Side-chain changes in a minibinder designed against CzrA

The target was CzrA from Lachnospiraceae, a helix-turn-helix transcriptional repressor. Its site was a mostly helical surface, with hydrophobic side chains lying beside polar and acidic ones. All structures and binding effects described here came from computation rather than measurement.

Target sequence: MQIDYEKYARIFKVMSDPKRLKIIDMLSEGELCACKILEEFHITQPTLSHDMKLMCDLGIVKARKEGKWMQYSLDIDVMNEVYKTVGHLMIPGDYAGLLNCNCSTEKGENES

Starting 71-residue binder: SMEDLIAEFRELSREYEARFREYQEKRRESGDTTDEEERRELVKLLVKLIALFAQLFAKALEGDDAADDAS

This is the structural model for those sequences.
């Protein structure tokens, strides 16, 4: 696995904020309207827009306009990449070597 | 405790990886139809796994096992 250290440093920096972590946790339940998030945190709309833009720019959050309101959700593919990268960094050994060099086990044969 | 967090992480990661692989196969196979309920469940597992990582870091940094001292 090839790690883009600059990209992940920015991801971790954005995610290190307790408010943003709580927003991510709320979005794990499904897509949420900006109005719902505003009610939970008692913050201003410009403050929320700033936080969501940071996460959208990194790809962690998807924004979808529905009528007058933004709807936010987590991108499962990006979140999966974050999970895999964190696991690789936290687990000793060469994940990339095991997955790339040796697909003889049944675990890896279904990827494209 | 760190031991409990590590054990929980291991169990959840194994469950997540198996379910995500199956979900991805269905997405590639079917094309149009996304299992929205399974997608939502997988995202919840992902967030929980990432939150467990954050908790592990927090305990390591502030507890007796803090990374800067390791005492």

Helix 1 of the binder ran past target N80 and Y83 and reached D77. Helix 2 covered a stretch from target S28 and E29, across I76 and M79, to V86 and M90. Each variant was made from the best design so far, termed the reference, and compared with it. All mutations were in the binder.

The variant carrying E25R and L49V showed a predicted loss of affinity. Binder E25 in helix 1 had made no lasting target contact, while L49 in helix 2 had rested against target Y83. Valine may have been too short to reach that ring, but the variant could not be placed reliably, and neither mutation was tested alone.

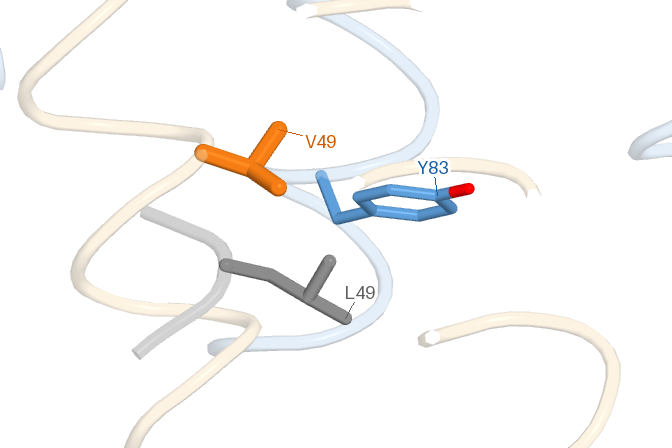
L49V beside target Y83, with the old side chain in gray, the new one in orange and the target's residues in blue. The close-ups each come from a single predicted structure, whose polar contacts are dashed; only those that persist from model to model count as bonds in the text.

E25A with L42Y gave a weaker predicted binder. L42 in helix 2 had lain against target I76, where a bulky tyrosine might fit poorly. The binding geometry was again uncertain, and the change at position 25 could also have contributed.

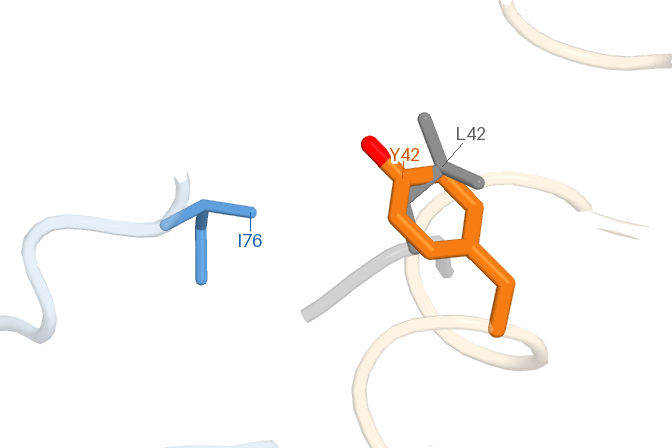
L42Y beside target I76.

Introducing R27T weakened predicted binding. Binder R27 in helix 1 had formed a salt bridge with target D77, which a short, neutral threonine cannot reproduce. That loss was a plausible cause, although the variant's position on the target was unresolved.

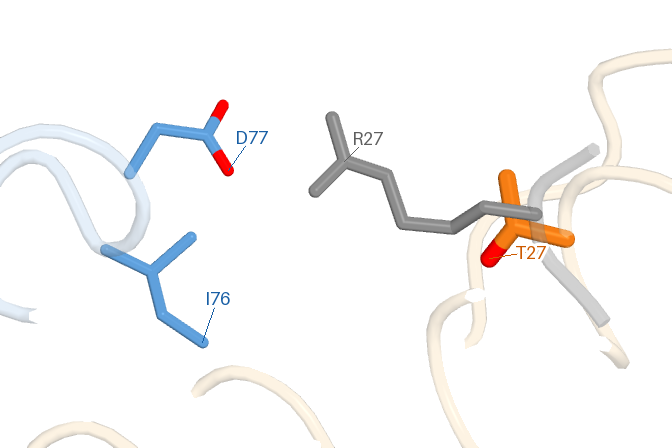
R27T near target I76 and D77, with the variant laid onto the earlier design's pose.

Modelling Y23E with L46V suggested essentially unchanged binding. Position 23 in helix 1 gave up a marginal contact with target I76. In helix 2, valine at 46 lost target N80 but kept M79 and Y83, so a smaller branched side chain seemed tolerable in this pairing. The starting design remained the reference.

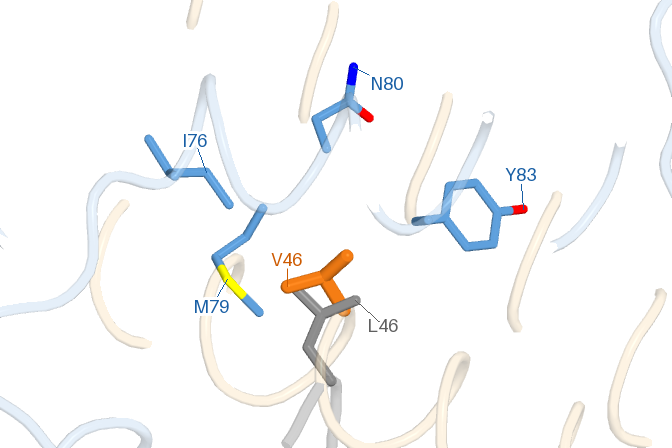
L46V among target I76, M79, N80 and Y83.

With A54L, predicted affinity rose. The alanine in helix 2 had made no persistent contact, whereas leucine reached target F12 and M15, probably covering hydrophobic surface that had been left unused. Binder F9 also gained contact with target M90, and binder S13 a hydrogen bond to Y83. This variant became the reference.

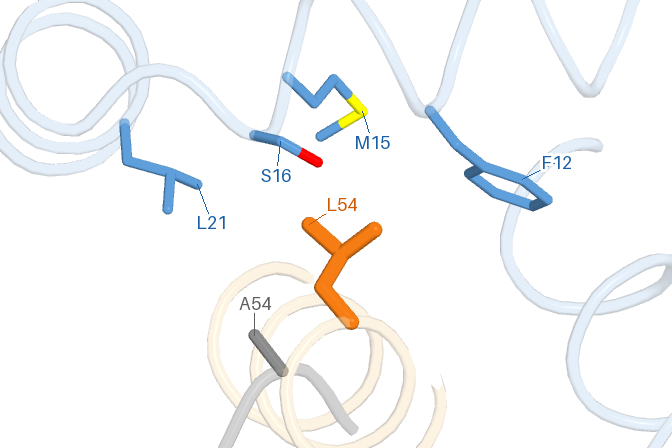
A54L near target F12, M15, S16 and L21.

The variant carrying E17D showed a gain in computed affinity and was carried forward. Both acids at this helix 1 position lay against target Y83 and hydrogen-bonded to it. The shorter aspartate might hold that bond with less flexibility, and binder R10 newly met target I91, but the contacts offered no firm explanation.

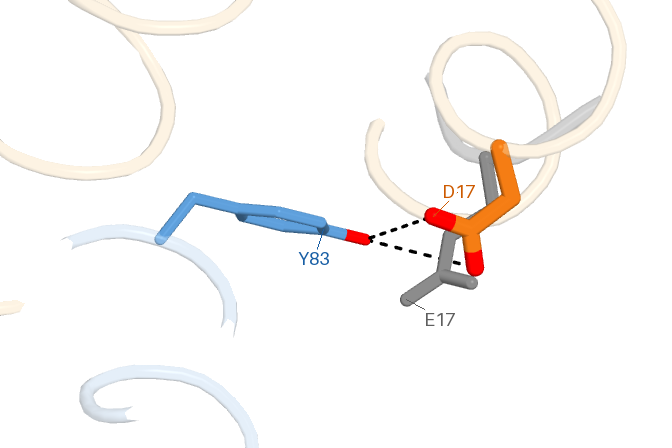
E17D beside target Y83.

I50F produced a weaker predicted binder. Isoleucine in helix 2 had fitted among target M15, M79 and V82; phenylalanine kept M15 and reached L21 but left the other two. Binder L54 also lost target M15, and binder F9 lost V86, suggesting that the rigid ring disturbed the surrounding fit.

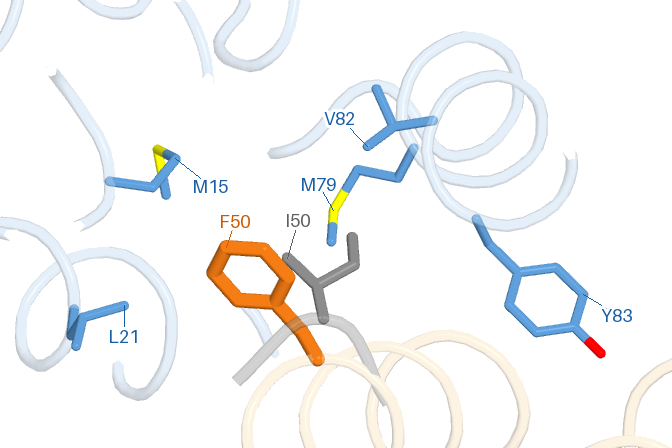
I50F among target M15, L21, M79, V82 and Y83.

Substituting L46M left binding far weaker in the prediction. Methionine met the same target residues as leucine, M79, N80 and Y83, so the size of the drop was not explained locally. Binder I50 gained contact with target Y83, while binder S13 lost its packing and backbone hydrogen bond there and R10 lost target I91. The unbranched chain may have altered how the helices sat around Y83.

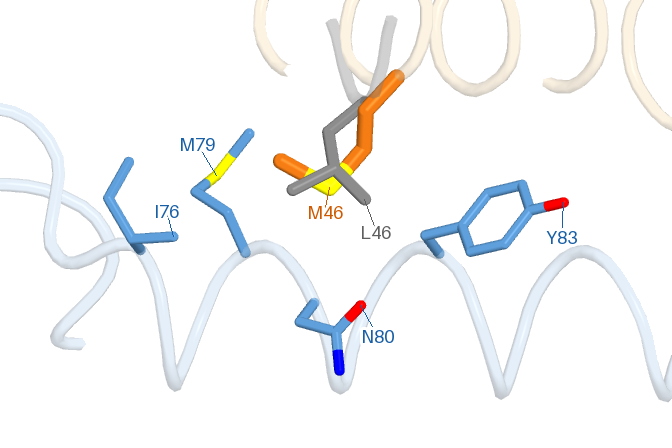
L46M among target I76, M79, N80 and Y83.

Calculations on R27H indicated poorer binding. Histidine, shorter than arginine and mostly uncharged, lost the salt bridge to target D77 and found no other stable partner. Binder R10 and L42 also lost target I91 and I76, respectively. Together with R27T, this pointed to a need for a long, positive side chain.

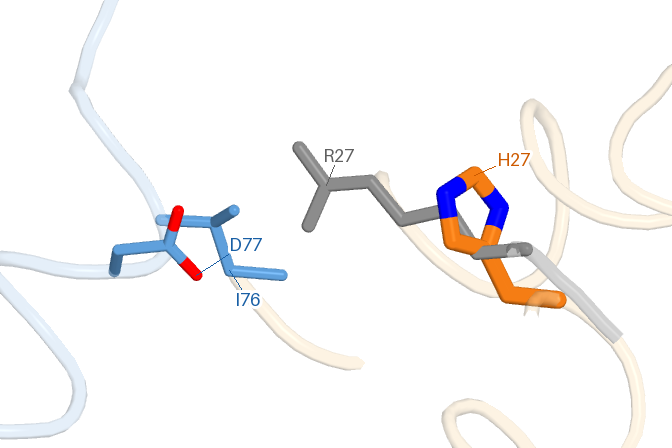
R27H near target I76 and D77.

For V43R with L56I, both in helix 2, predicted affinity went up. Valine at 43 had contacted target S28, L74 and I76. Arginine left L74, kept the other two and added hydrogen bonds to the backbone of target S28 and E29. Position 56 stayed against target M90. The share of each mutation was unknown, and both entered the reference.

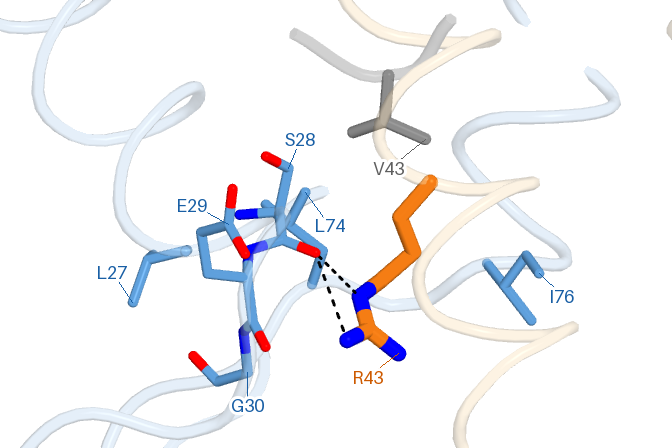
V43R among target L27, S28, E29, G30, L74 and I76.

The variant carrying V47A showed a large predicted loss of affinity. Valine in helix 2 had sat against target I24 and D25, whereas alanine only grazed I24, S28 and M79. Removing two methyl groups probably left a gap within the interface.

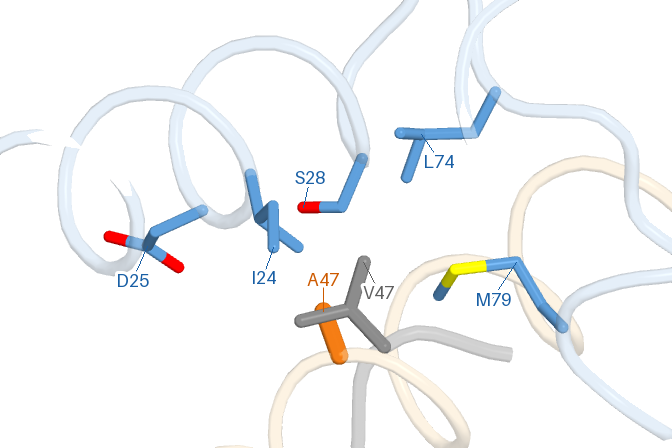
V47A among target I24, D25, S28, L74 and M79.

S13F gave a much weaker predicted binder. Phenylalanine in helix 1 kept contact with target Y83 and reached G87, I91 and Y95, but could not make serine's hydrogen bond to Y83. Binder D17 lost its packing against that tyrosine, R27 its salt bridge to target D77, and L42 its contact with target I76. The ring may have wedged the binder out of position despite touching more surface.

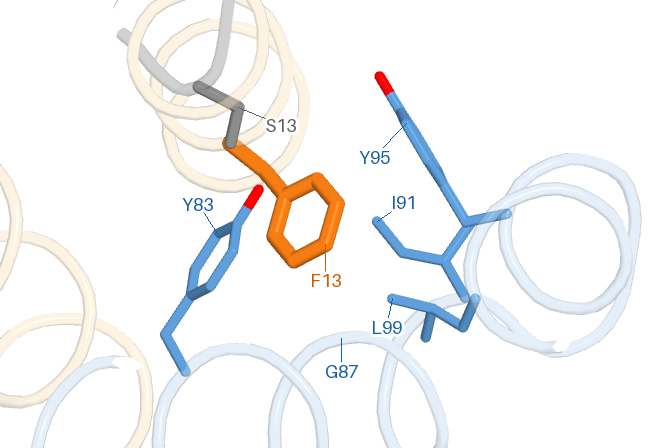
S13F near target Y83, G87, I91, Y95 and L99.

Introducing R43N left predicted binding about the same, and arginine was retained. Asparagine lost the hydrogen bonds to the backbone of target S28 and E29, but contacted S28, L74 and I76, as the original valine had. Those bonds therefore seemed dispensable.

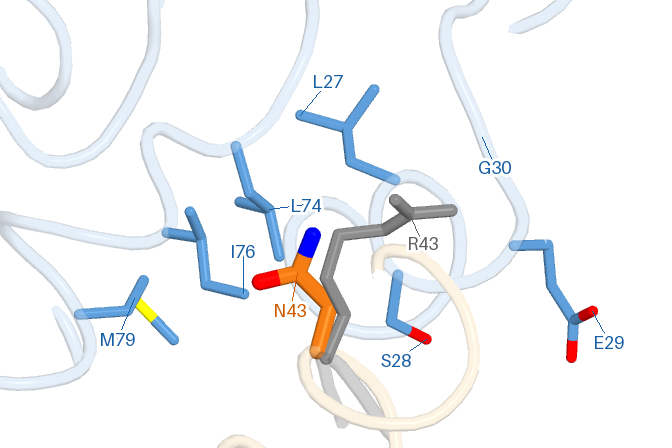
R43N among target L27, S28, E29, G30, L74, I76 and M79.

Modelling I6A with F53W suggested poorer binding. Position 6 in helix 1 lost a faint contact with target M90. In helix 2, tryptophan kept phenylalanine's contacts with target F12, V86 and M90, and added L89 and a hydrogen bond to the V86 backbone. These additions did not account for the decline, which could have come from either mutation.

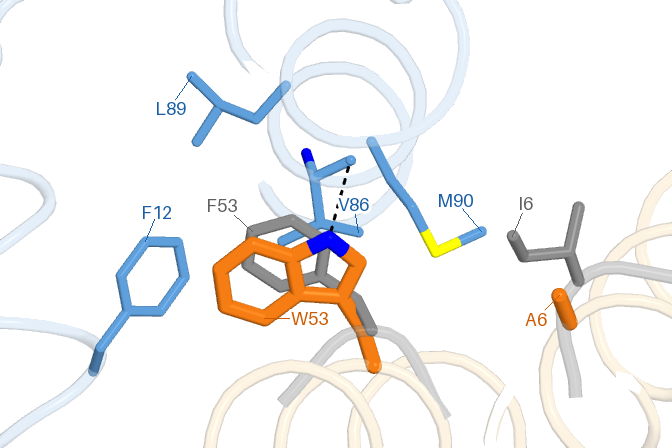
F53W and I6A, with target F12, V86, L89 and M90.

With Y16M, predicted affinity stayed roughly level, and tyrosine was kept. Methionine in helix 1 still lay against target Y83 but lost the hydrogen bond to N80. That bond was either of modest value or offset by changes elsewhere, including a backbone hydrogen bond between binder S13 and target Y83.

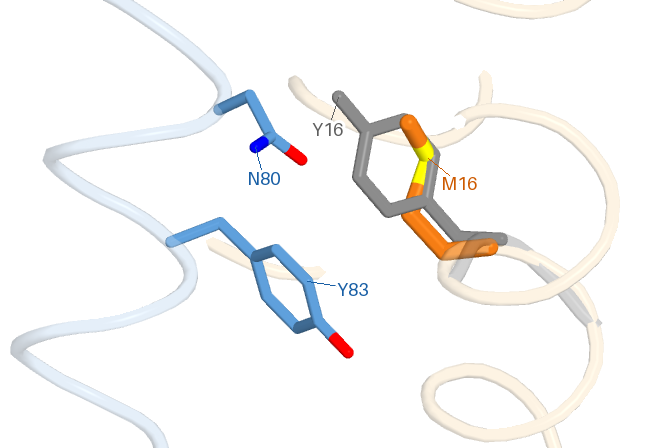
Y16M beside target N80 and Y83, with the old binder laid onto the new pose.

The variant carrying L42T and I56L showed a loss of computed affinity. Threonine, smaller and more polar than leucine, only brushed target I76, while the restored leucine at 56 still met target M90. Reduced cover of I76 was one possible cause, but the reversal at 56 could not be excluded.

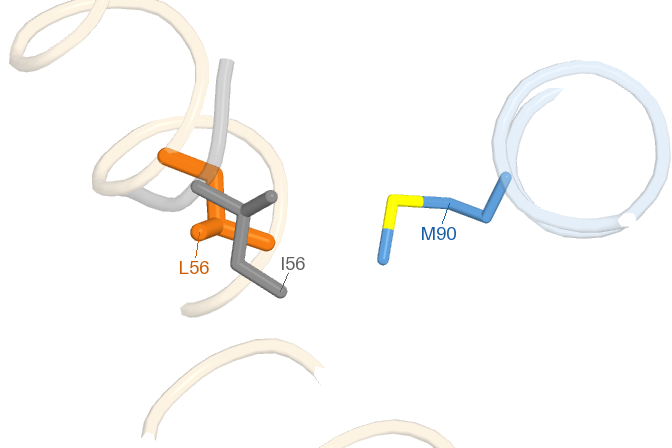
I56L beside target M90.

A18P with F57L gave a stronger predicted binder, which became the reference. Neither position 18 in helix 1 nor position 57 in helix 2 held a lasting target contact before or after, so the contacts did not explain the gain. Proline tends to bend helices, and an indirect change in binder shape was conceivable, but the mutations were not separated.

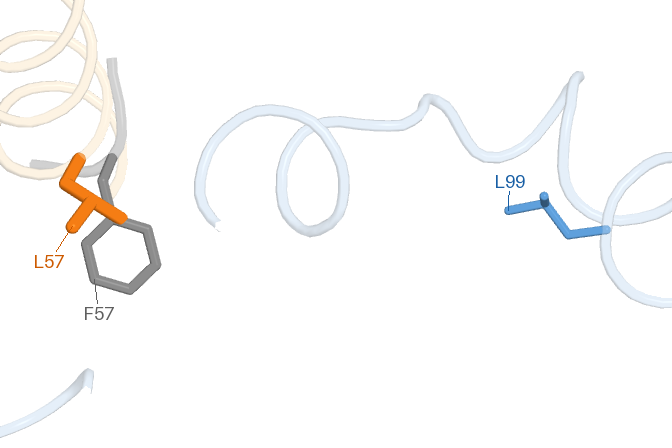
F57L near target L99.

Substituting L46Y weakened predicted binding. Tyrosine kept target M79 and Y83 and exchanged N80 for V82. Binder F9 lost target Y83, binder K44 lost S28, and binder R43 shifted from I76 to L74 and M79. The ring probably needed more room than this position offered.

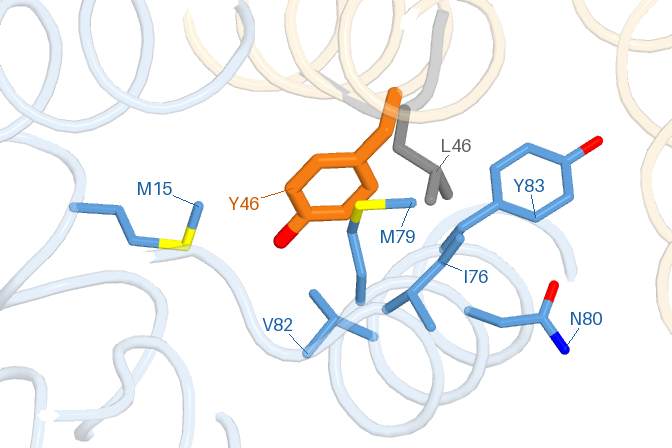
L46Y among target M15, I76, M79, N80, V82 and Y83.

The best design carried E17D, A18P, V43R, A54L, L56I and F57L. It was predicted to bind far better than the starting design, with a confidently modelled interface.

Final binder sequence: SMEDLIAEFRELSREYDPRFREYQEKRRESGDTTDEEERRELRKLLVKLIALFLQILAKALEGDDAADDAS

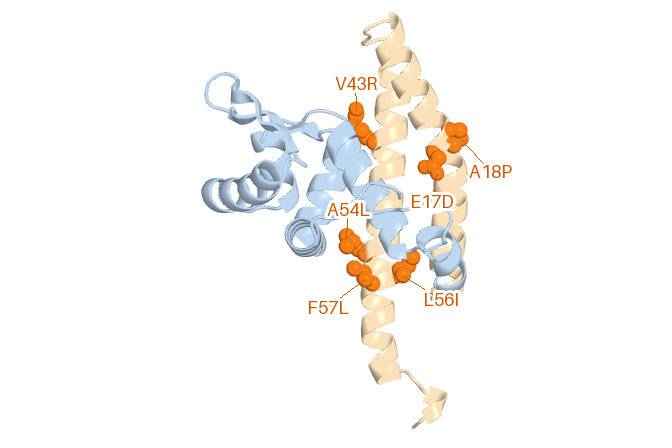
The whole final complex, with the target in pale blue, the binder in pale orange and side chains that differ from the start as orange spheres.

Overall, the predictions favored a closely fitted hydrophobic face on binder helix 2. Its core was L46 against target M79, N80 and Y83, V47 against I24 and D25, I50 against M15, M79 and V82, and L54 against F12, M15 and L21, with F53 extending the cover to V86 and M90. Branched aliphatic side chains suited this core, whereas alanine at 47 or 54, methionine at 46 and aromatic rings at 46 or 50 were disfavored.

On binder helix 1, the predictions favored small hydrogen-bonding side chains facing target Y83, serine at 13 and aspartate at 17, and a long positive one at 27 to pair with target D77. Binder R40 and K44 similarly paired with target E29, though neither was varied. Positions 16 and 43 were more permissive. The main changes to avoid were shortening or neutralizing binder R27, placing a bulky ring at 13, and enlarging a well-fitted side chain merely to touch more of the target.